Side-chain changes in a minibinder for 26S proteasome non-ATPase regulatory subunit 8

The target is 26S proteasome non-ATPase regulatory subunit 8, from jawed vertebrates.

Target sequence: MGYSSCHSFFGDELPDSAYKHQLLGLNLLFLLSQNRVAEFHTELERLPAKDIQTNVYIKHPVSLEQYLMEGSYNKVFLAKGNIPAESYTFFIDILLDTIRDEIAGCIEKAYEKILFNEGARVLFFNTPKKMTEYAKKRGWVLGPHNYYSFSSQQQKPEDTTIPSTELAKQVIEYARQLEMIV

Starting binder: GHHGGSAKEKARKARMKRFKELEPIAMKLEKQGAESYKKLKKDPDNEKIAKLTHALYKRAMKVFEQILAI

Modelled complex:
Amino acid sequence: MGYSSCHSFFGDELPDSAYKHQLLGLNLLFLLSQNRVAEFHTELERLPAKDIQTNVYIKHPVSLEQYLMEGSYNKVFLAKGNIPAESYTFFIDILLDTIRDEIAGCIEKAYEKILFNEGARVLFFNTPKKMTEYAKKRGWVLGPHNYYSFSSQQQKPEDTTIPSTELAKQVIEYARQLEMIV
Amino acid sequence: GHHGGSAKEKARKARMKRFKELEPIAMKLEKQGAESYKKLKKDPDNEKIAKLTHALYKRAMKVFEQILAI
């Protein structure tokens, strides 16, 4: 090719910018999925502000982090339907599992039992099958009147200072409000 | 200066060479991770596939960190 090799070298940046940004976004999402929020912000500071504002691969994990800080868990679960690349699904599913485990832990501390349909709604499960599989994973036992019981998971005496209880009530109330908005 | 221009060209050339070495590795690992994850979704209790999927994506992210360092 008689054209300058410098032009050829810089030409590769144009075709690769979308893929490069996809990998940047995957790295940010990975850090969130591992609860490595400090490193997430460190890496974000290394990126041009224009990319943070406009690039779909970067905006997605930035939006997720914002939703997490706001406590808008419904938006985090909905974001799975609007991924910029297939590989995001793996990391989003890890993040969603982490959030579900936190919510489930709050439920176990706040209640002696939970109705099947309430559990599925609060944990953001769309199908009874997934709720059943998750409950089995947690060791929740399905009892009479379609309630899950978790007395086997309680190993501590009840504590009257209950920040976890109030947090669980907030999550349950938020999920109810989301259901009404639909 | 003119001398500084030549140093910039050598640095740019080295970065492009390293990028061309690393990009296909990252792409392959990401693709293998996605394929492994599809298998894991069909067999969610398979610890071997789960470990493979995590390892593939972890390796992809490490290669990507090297690309970012260019």
């Amino acid at each position: 090719m008689g054209y300058s090799s410098c032009h050829s070298f810089f030409g590769d940046e144009l075709p690769d910018s979308a893929y490069k940004h996809q990998l940047l976004g995957l790295n940010l999402l990975f850090l969130l999925s591992q609860n490595r929020v400090a490193e997430f912000h460190t890496e974000l500071e290394r990126l041009p502000a224009k990319d943070i504002q406009t690039n779909v691969y970067i905006k997605h994990p930035v939006s997720l982090e914002q939703y997490l800080m706001e406590g808008s868990y419904n938006k985090v679960f909905l974001a799975k339907g609007n991924i910029p690349a297939e590989s995001y699904t793996f990391f989003i599913d890890i993040l969603l599992d982490t959030i579900r485990d936190e919510i489930a832990g709050c439920i176990e501390k706040a209640y002696e039992k939970i109705l099947f349909n309430e559990g599925a709604r609060v944990l953001f499960f769309n199908t009874p099958k997934k709720m059943t599989e998750y409950a089995k994973k947690r060791g929740w036992v399905l009892g009479p009147h379609n309630y899950y019981s978790f007395s086997s998971q309680q190993q501590k005496p009840e504590d009257t200072t209950i920040p976890s209880t109030e947090l669980a009530k907030q999550v349950i109330e938020y999920a109810r409000q989301l259901e009404m908005i639909v | 200066g003119h001398h500084g221009g030549s140093a910039k060209e050598k640095a740019r050339k080295a970065r492009m060479k390293r990028f061309k070495e690393l990009e296909p590795i990252a792409m392959k690992l990401e693709k293998q991770g996605a394929e492994s994850y599809k298998k894991l979704k069909k067999d969610p209790d398979n610890e071997k596939i789960a470990k493979l999927t995590h390892a593939l994506y972890k390796r992809a992210m490490k290669v990507f960190e090297q690309i970012l360092a260019i």

Nothing here is measured in a lab: every structure and every verdict is a computed prediction.

1. Within the binder, the Y37M+M61Q changes decrease predicted affinity for the target. Binder Tyr37, on helix 1, loses its ring and hydroxyl, while Met61, on helix 2, becomes a polar amide. Neither the start nor this mutant is placed reliably on the target, so there are no contacts to explain the drop. The starting sequence remains the working design.

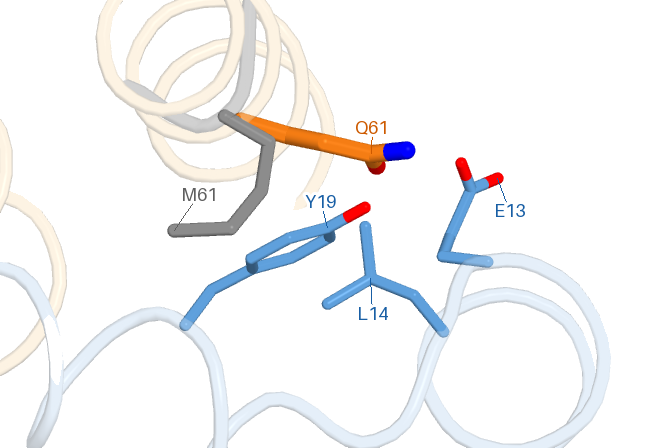
M61Q near target Glu13, Leu14 and Tyr19, with the old binder laid onto the new pose, the old side chain in gray, the new one in orange and target residues in blue. Only one of the repeated predictions is pictured each time, with dashes for its possible hydrogen bonds; the text goes by what most predictions agree on, which may be fewer bonds.

2. Predicted binding by the Y37L+F64E mutant trails that of the working design. The binder gives up two aromatic rings, one for a smaller aliphatic group and one for a negative charge. Losing hydrophobic surface could matter, but the docking is again too uncertain to support an explanation. Neither change is kept.

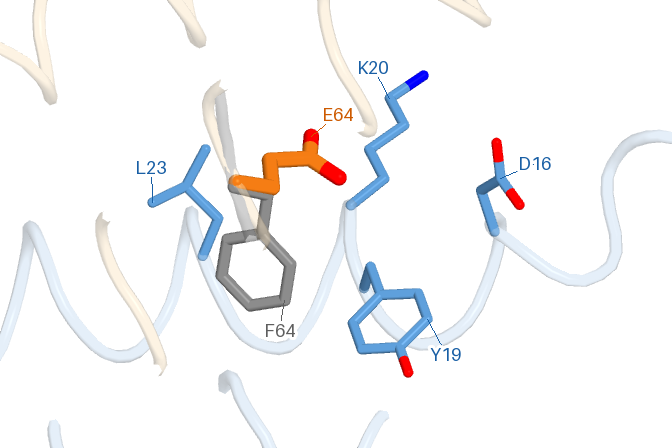
F64E near target Asp16, Tyr19, Lys20 and Leu23, with the old binder laid onto the new pose.

3. When you put I70L into the binder, predicted affinity for the target rises. The complex now has a well-defined arrangement, in which Leu70, the binder's last residue, rests against target Leu14. Leucine and isoleucine differ only in where they branch, so shape may be the reason, although Ile70 offers no trustworthy contacts for comparison. This mutant becomes the working design.

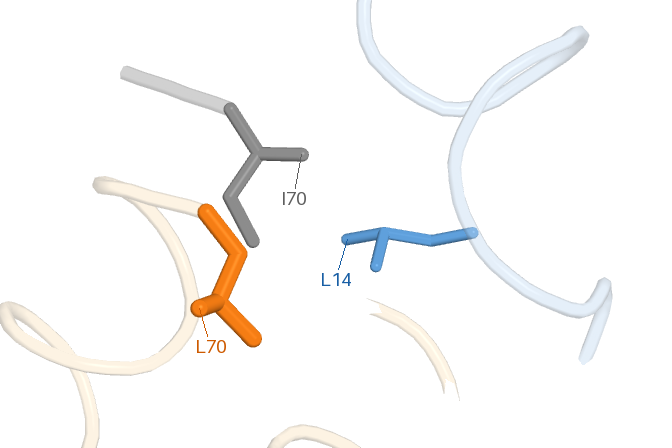
I70L beside target Leu14.

4. For M16K+Y37Q+Y57F, the predicted call is worse. In the working design, binder Met16 lies against target Leu14 and Pro15. Binder Tyr37 touches target Thr89 and Phe90 and hydrogen-bonds to Asp93, while binder Tyr57 hydrogen-bonds to target Ser87 and sits against Phe90 and Phe91. The mutant has no dependable placement. It probably gives up too much packing and hydrogen bonding at once, though no single change can be blamed, and all three are dropped.

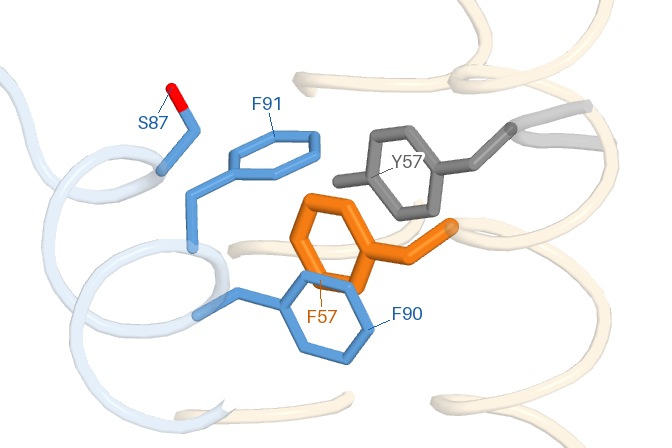
Y57F with target Ser87, Phe90 and Phe91.

5. The K58M+E65Q mutant gives a predicted affinity gain. On binder helix 2, Lys58 has no lasting partner, whereas Met58 lies against target Phe30. Binder Glu65 only grazes target Asn27 and Phe30, whereas Gln65 hydrogen-bonds to Asn27. The binder also shifts, bringing its Phe19, Met61 and Leu68 onto target Tyr19, Leu26 and Leu23 respectively. In exchange, binder Phe19 leaves target Pro15, and binder Ala26 and Met27 lose their contacts with target Tyr19. Neutral side chains plausibly suit this largely nonpolar face better than charged ones, and both changes carry forward together.

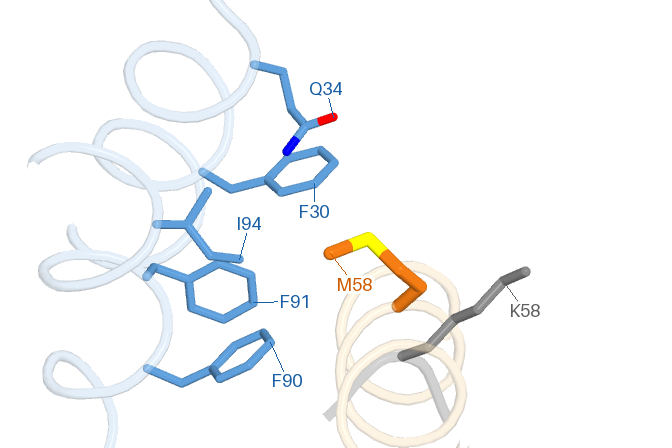
K58M with target Phe30, Gln34, Phe90, Phe91 and Ile94.

6. The F19K+H54K changes sharply decrease the binder's predicted affinity. Binder Phe19 nestles among target Phe9, Leu14 and Tyr19, but lysine there holds on to nothing. Binder Lys54 does reach target Phe90, which His54 only brushes. The binder moves and picks up contacts, including a salt bridge from its Lys41 to target Glu86, while its Phe64 and Leu68 come off target Leu26 and Leu23. Putting a charge in place of a well-packed ring is a likely cost, though it is not tested alone. The working design stays.

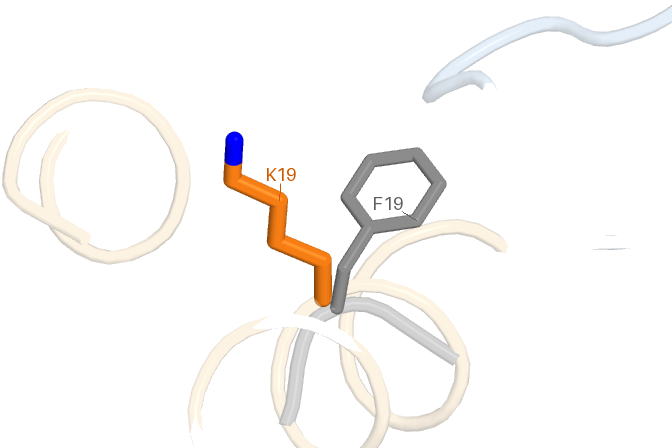
F19K with the old binder laid onto the new pose and no target residue near enough to draw.

7. Modelled binding by the H54I+I67L mutant falls far behind that of the working design. Binder His54 skims target Phe90 and Ile94, whereas Ile54 meets Leu167 and Val171, near the target's C-terminus. Binder position 67 touches target Leu23 with either side chain. The pose moves, adding some contacts but separating binder Phe19 from target Tyr19. Isoleucine may draw the binder into a poorer arrangement, but the contacts do not clearly account for so large a loss. Both changes are discarded.

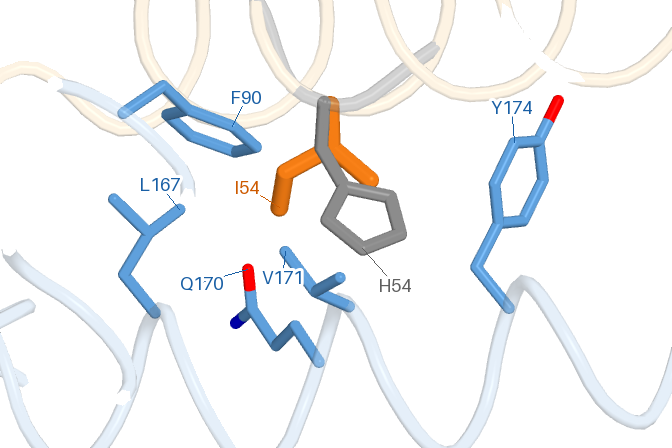
H54I with target Phe90, Leu167, Val171 and Tyr174, the old binder laid onto the new pose.

8. When you put Y57F into the binder by itself, expected affinity falls. The ring still lies against target Phe90 and Phe91 and now touches Ser87 too. As the binder shifts, its Met27 replaces its Phe19 against target Tyr19, and its Tyr37 loses packing with target Asp93. Only a hydroxyl has been removed, so that group seems to help set the pose. The earlier hydrogen bond to target Ser87 is not evident in the current working design, so its loss cannot simply be given as the cause. Tyr57 is retained.

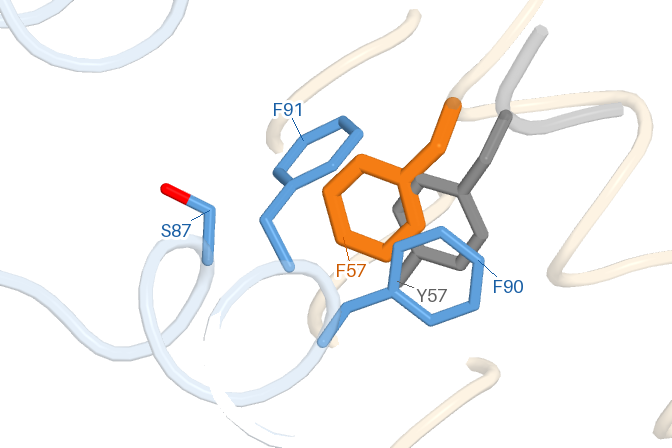
Y57F among target Ser87, Phe90 and Phe91.

9. For H54D, the computed call is no real difference. Binder His54 makes only glancing contact with target Phe90 and Ile94, and Asp54 likewise just brushes Phe90. Binder Met61 loses contact with target Leu26 at no evident cost. Position 54 appears to sit on the rim, where a small polar side chain can stay solvated. The working design keeps histidine.

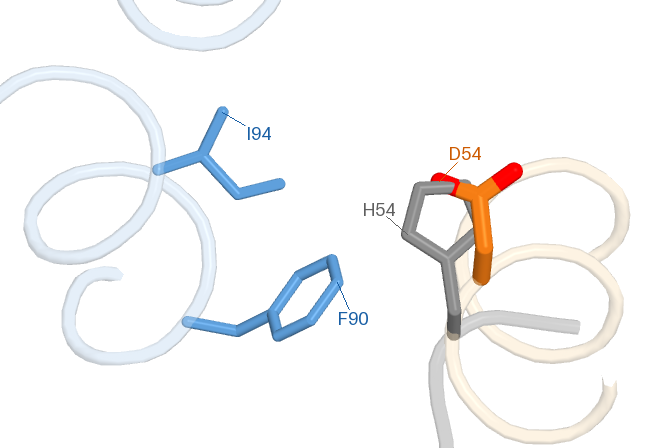
H54D beside target Phe90 and Ile94.

10. The F64L mutant gives a predicted affinity loss. Binder Phe64, on helix 2, covers target Leu23 and Leu26, while Leu64 touches Leu23 and Asn27. The binder shifts, gaining contacts that include a salt bridge from its Arg12 to target Glu13, but its Phe19 leaves target Tyr19 and its Leu68 leaves target Leu23. The new contacts apparently do not repay the disturbed packing, and the change is not kept.

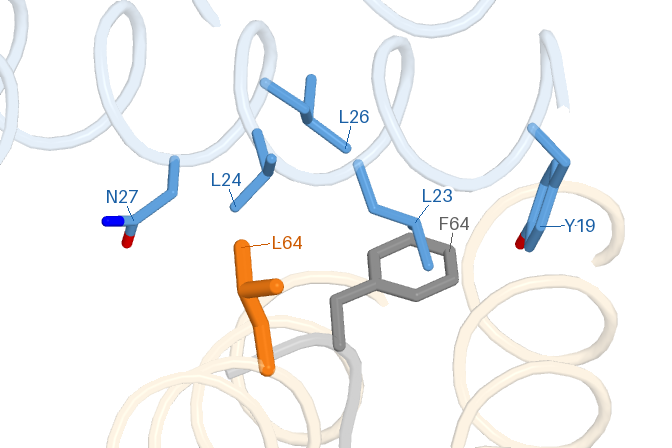
F64L with target Tyr19, Leu23, Leu24, Leu26 and Asn27.

11. Within the binder, R12K+P44D increases predicted affinity. On helix 1, Arg12 lies against target Glu13, whereas Lys12 lies against target Gly11. In the loop between the binder's helices, Pro44 has no consistent contact, and Asp44 ends up near target Glu133. Two nearby negative charges would normally be unfavorable, so the contacts do not explain this gain. Both changes enter the working design.

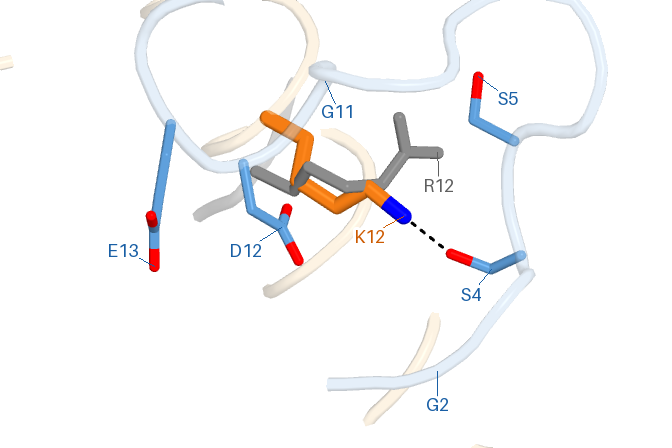
R12K with nearby target residues, including Gly11, Asp12 and Glu13.

12. Predicted binding by the E9H+L68K mutant trails that of the working design by a wide margin. Binder Glu9 has no regular partner on the target, but binder Leu68 fits against target Leu23, Leu24 and Asn27. With both changed, the binder no longer docks convincingly. L68K is the likelier cause, since burying a charge against leucines is costly, although the pair does not prove it. Neither change is kept.

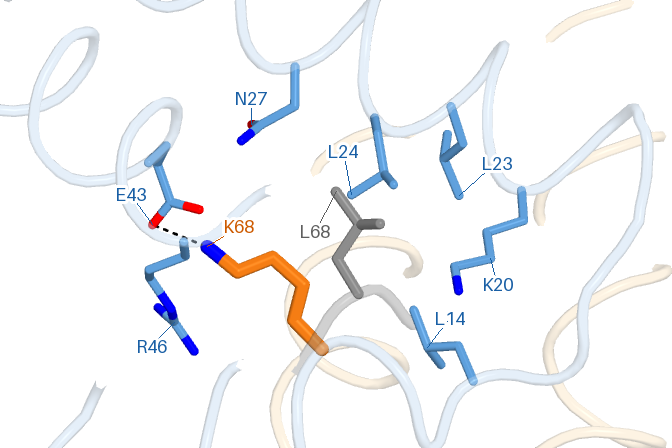
L68K with surrounding target residues, including Lys20, Leu23, Leu24 and Asn27.

13. When you put K12R+A26Q+F64V into the binder, modelled affinity rises. Position 12 returns to arginine, losing the contact with target Gly11 and finding no steady replacement. Binder Ala26 hardly reaches target Tyr19, whereas the longer Gln26 hydrogen-bonds to it. Binder Val64 keeps the contact with target Leu23 but not Leu26, and the pose shifts. The new hydrogen bond is an attractive explanation, but it is not isolated. Because leucine at 64 does worse alone, valine may either fit differently or be a cost that the other changes cover. All three carry forward.

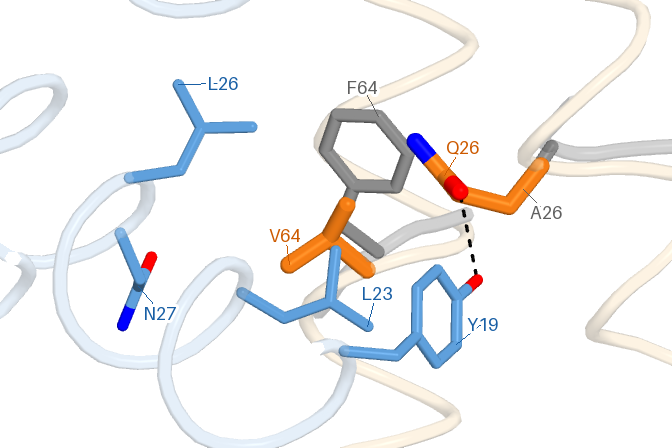
F64V and A26Q with target Tyr19, Leu23, Leu26 and Asn27.

14. For M58V+M61W+V64H, the predicted call is much worse. These changes run along the contact face of binder helix 2. In the working design, Met58 meets target Phe30, Met61 sits among target Leu26, Asn27, Phe30 and Phe91, and Val64 meets target Leu23. The mutant cannot be placed with any certainty. A shorter side chain, a much bulkier one and a more polar one probably spoil the fit between them. The working design is unchanged.

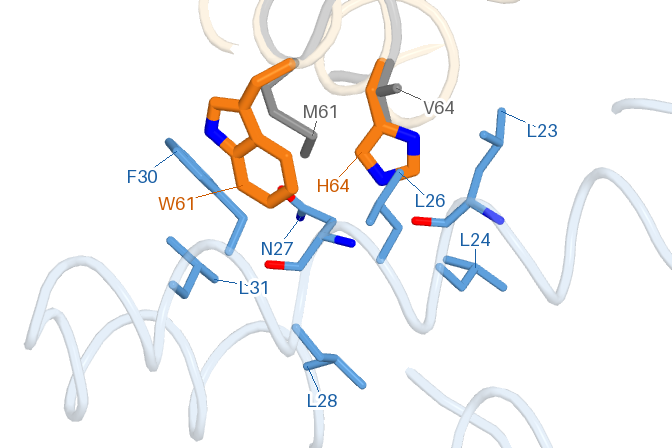
M61W and V64H near target Leu23, Leu26, Asn27 and Phe30, with the mutant laid onto the earlier design's pose.

15. The L70F mutant gives a large predicted affinity loss. By now binder Leu70 only skims target Leu14. Phe70 makes no persistent contact, and the binder repositions. Losing such a light touch does not explain the size of the drop, though together with I70L it suggests that side-chain shape matters at this terminus. Leu70 stays.

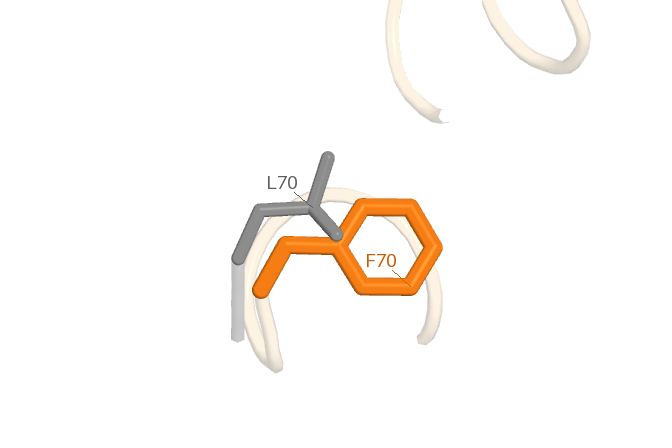
L70F with the old binder laid onto the new pose and no target residue close enough to show.

16. The E23F+Y37Q changes decrease the binder's expected affinity. Binder Glu23 lies against target Tyr19, and Phe23 keeps that contact and adds target Cys6, although binder Met27 comes off Tyr19. Binder Tyr37 presses against target Phe90 and Asp93 and hydrogen-bonds to the latter, while Gln37 merely grazes those residues and Thr89. Losing the tyrosine plausibly outweighs anything the new ring offers. Both changes are dropped.

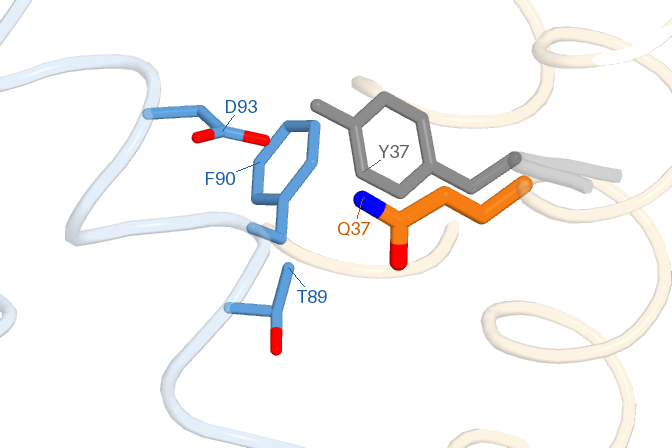
Y37Q with target Thr89, Phe90 and Asp93.

17. Computed binding by the M61F mutant falls short of the working design's. Binder Phe61 still touches target Asn27 and Phe30, but lacks methionine's contacts with Leu26 and Phe91. The binder shifts, and its Gln65 loses the hydrogen bond to target Asn27. A flexible methionine can probably follow the contours of this site in a way that a rigid ring cannot. Met61 is retained.

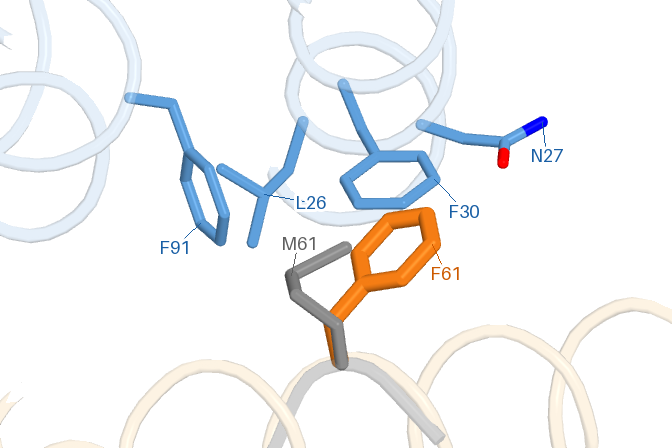
M61F with target Leu26, Asn27 and Phe30.

18. When you put Y37W+Y57E into the binder, predicted affinity falls. Binder Trp37 stays on target Phe90 but loses both the packing and the hydrogen bond with Asp93. Binder Glu57 also keeps target Phe90, but loses Phe91 and brings a charge to an aromatic patch. New contacts from binder Arg12 and Arg15 to target Glu13 and Phe9 apparently do not compensate, and neither change is kept.

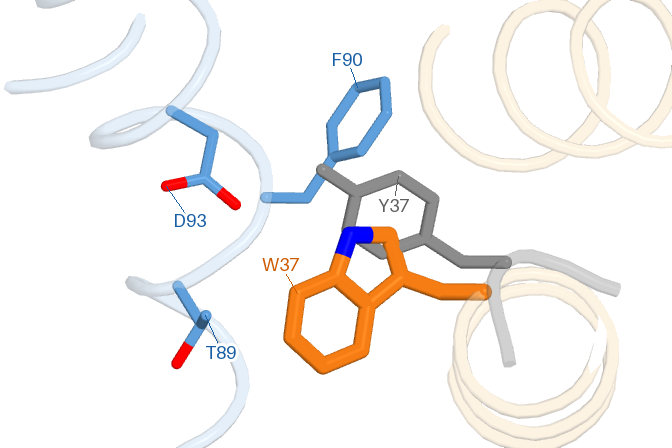
Y37W with target Thr89, Phe90 and Asp93.

The best design overall is mutant 13, which has a confidently modelled interface and is predicted to bind far better than the start. It carries A26Q+P44D+K58M+F64V+E65Q+I70L, with position 12 back at its original arginine.

Final binder: GHHGGSAKEKARKARMKRFKELEPIQMKLEKQGAESYKKLKKDDDNEKIAKLTHALYMRAMKVVQQILAL

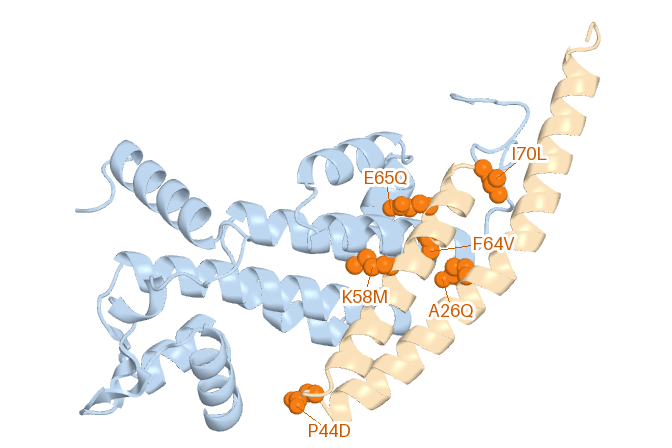
The whole final complex, with the target in pale blue, the binder in pale orange and side chains that differ from the start as orange spheres.

The predictions favor a binder whose helix 2 lays an uncharged, mostly hydrophobic face along target Leu23, Leu24, Leu26, Asn27 and Phe30. That means flexible methionines at binder positions 58 and 61, nonpolar side chains at 64, 67 and 68, and a glutamine at 65 to hydrogen-bond with target Asn27. Met61 has direct support from a single change, while Val64 succeeds only in combination.

Around target Phe90, Phe91 and Asp93, the predictions favor tyrosines at binder positions 37 and 57. Tyr57 does better with its hydroxyl than without, and every mutant lacking Tyr37 does worse, although each also carries other changes. Target Tyr19 is met by binder Phe19, Glu23 and Met27, with a hydrogen bond from Gln26. Leucine is preferred over isoleucine and phenylalanine at binder position 70, and position 54 accepts histidine or aspartate.

The predictions discourage a bulky ring at binder position 61 and, judging from combined changes, charges at 19, 57, 64 or 68. They also give little reason to chase new contacts at the expense of existing ones, since several mutants that gain a salt bridge or extra packing while the binder shifts are predicted to bind less well.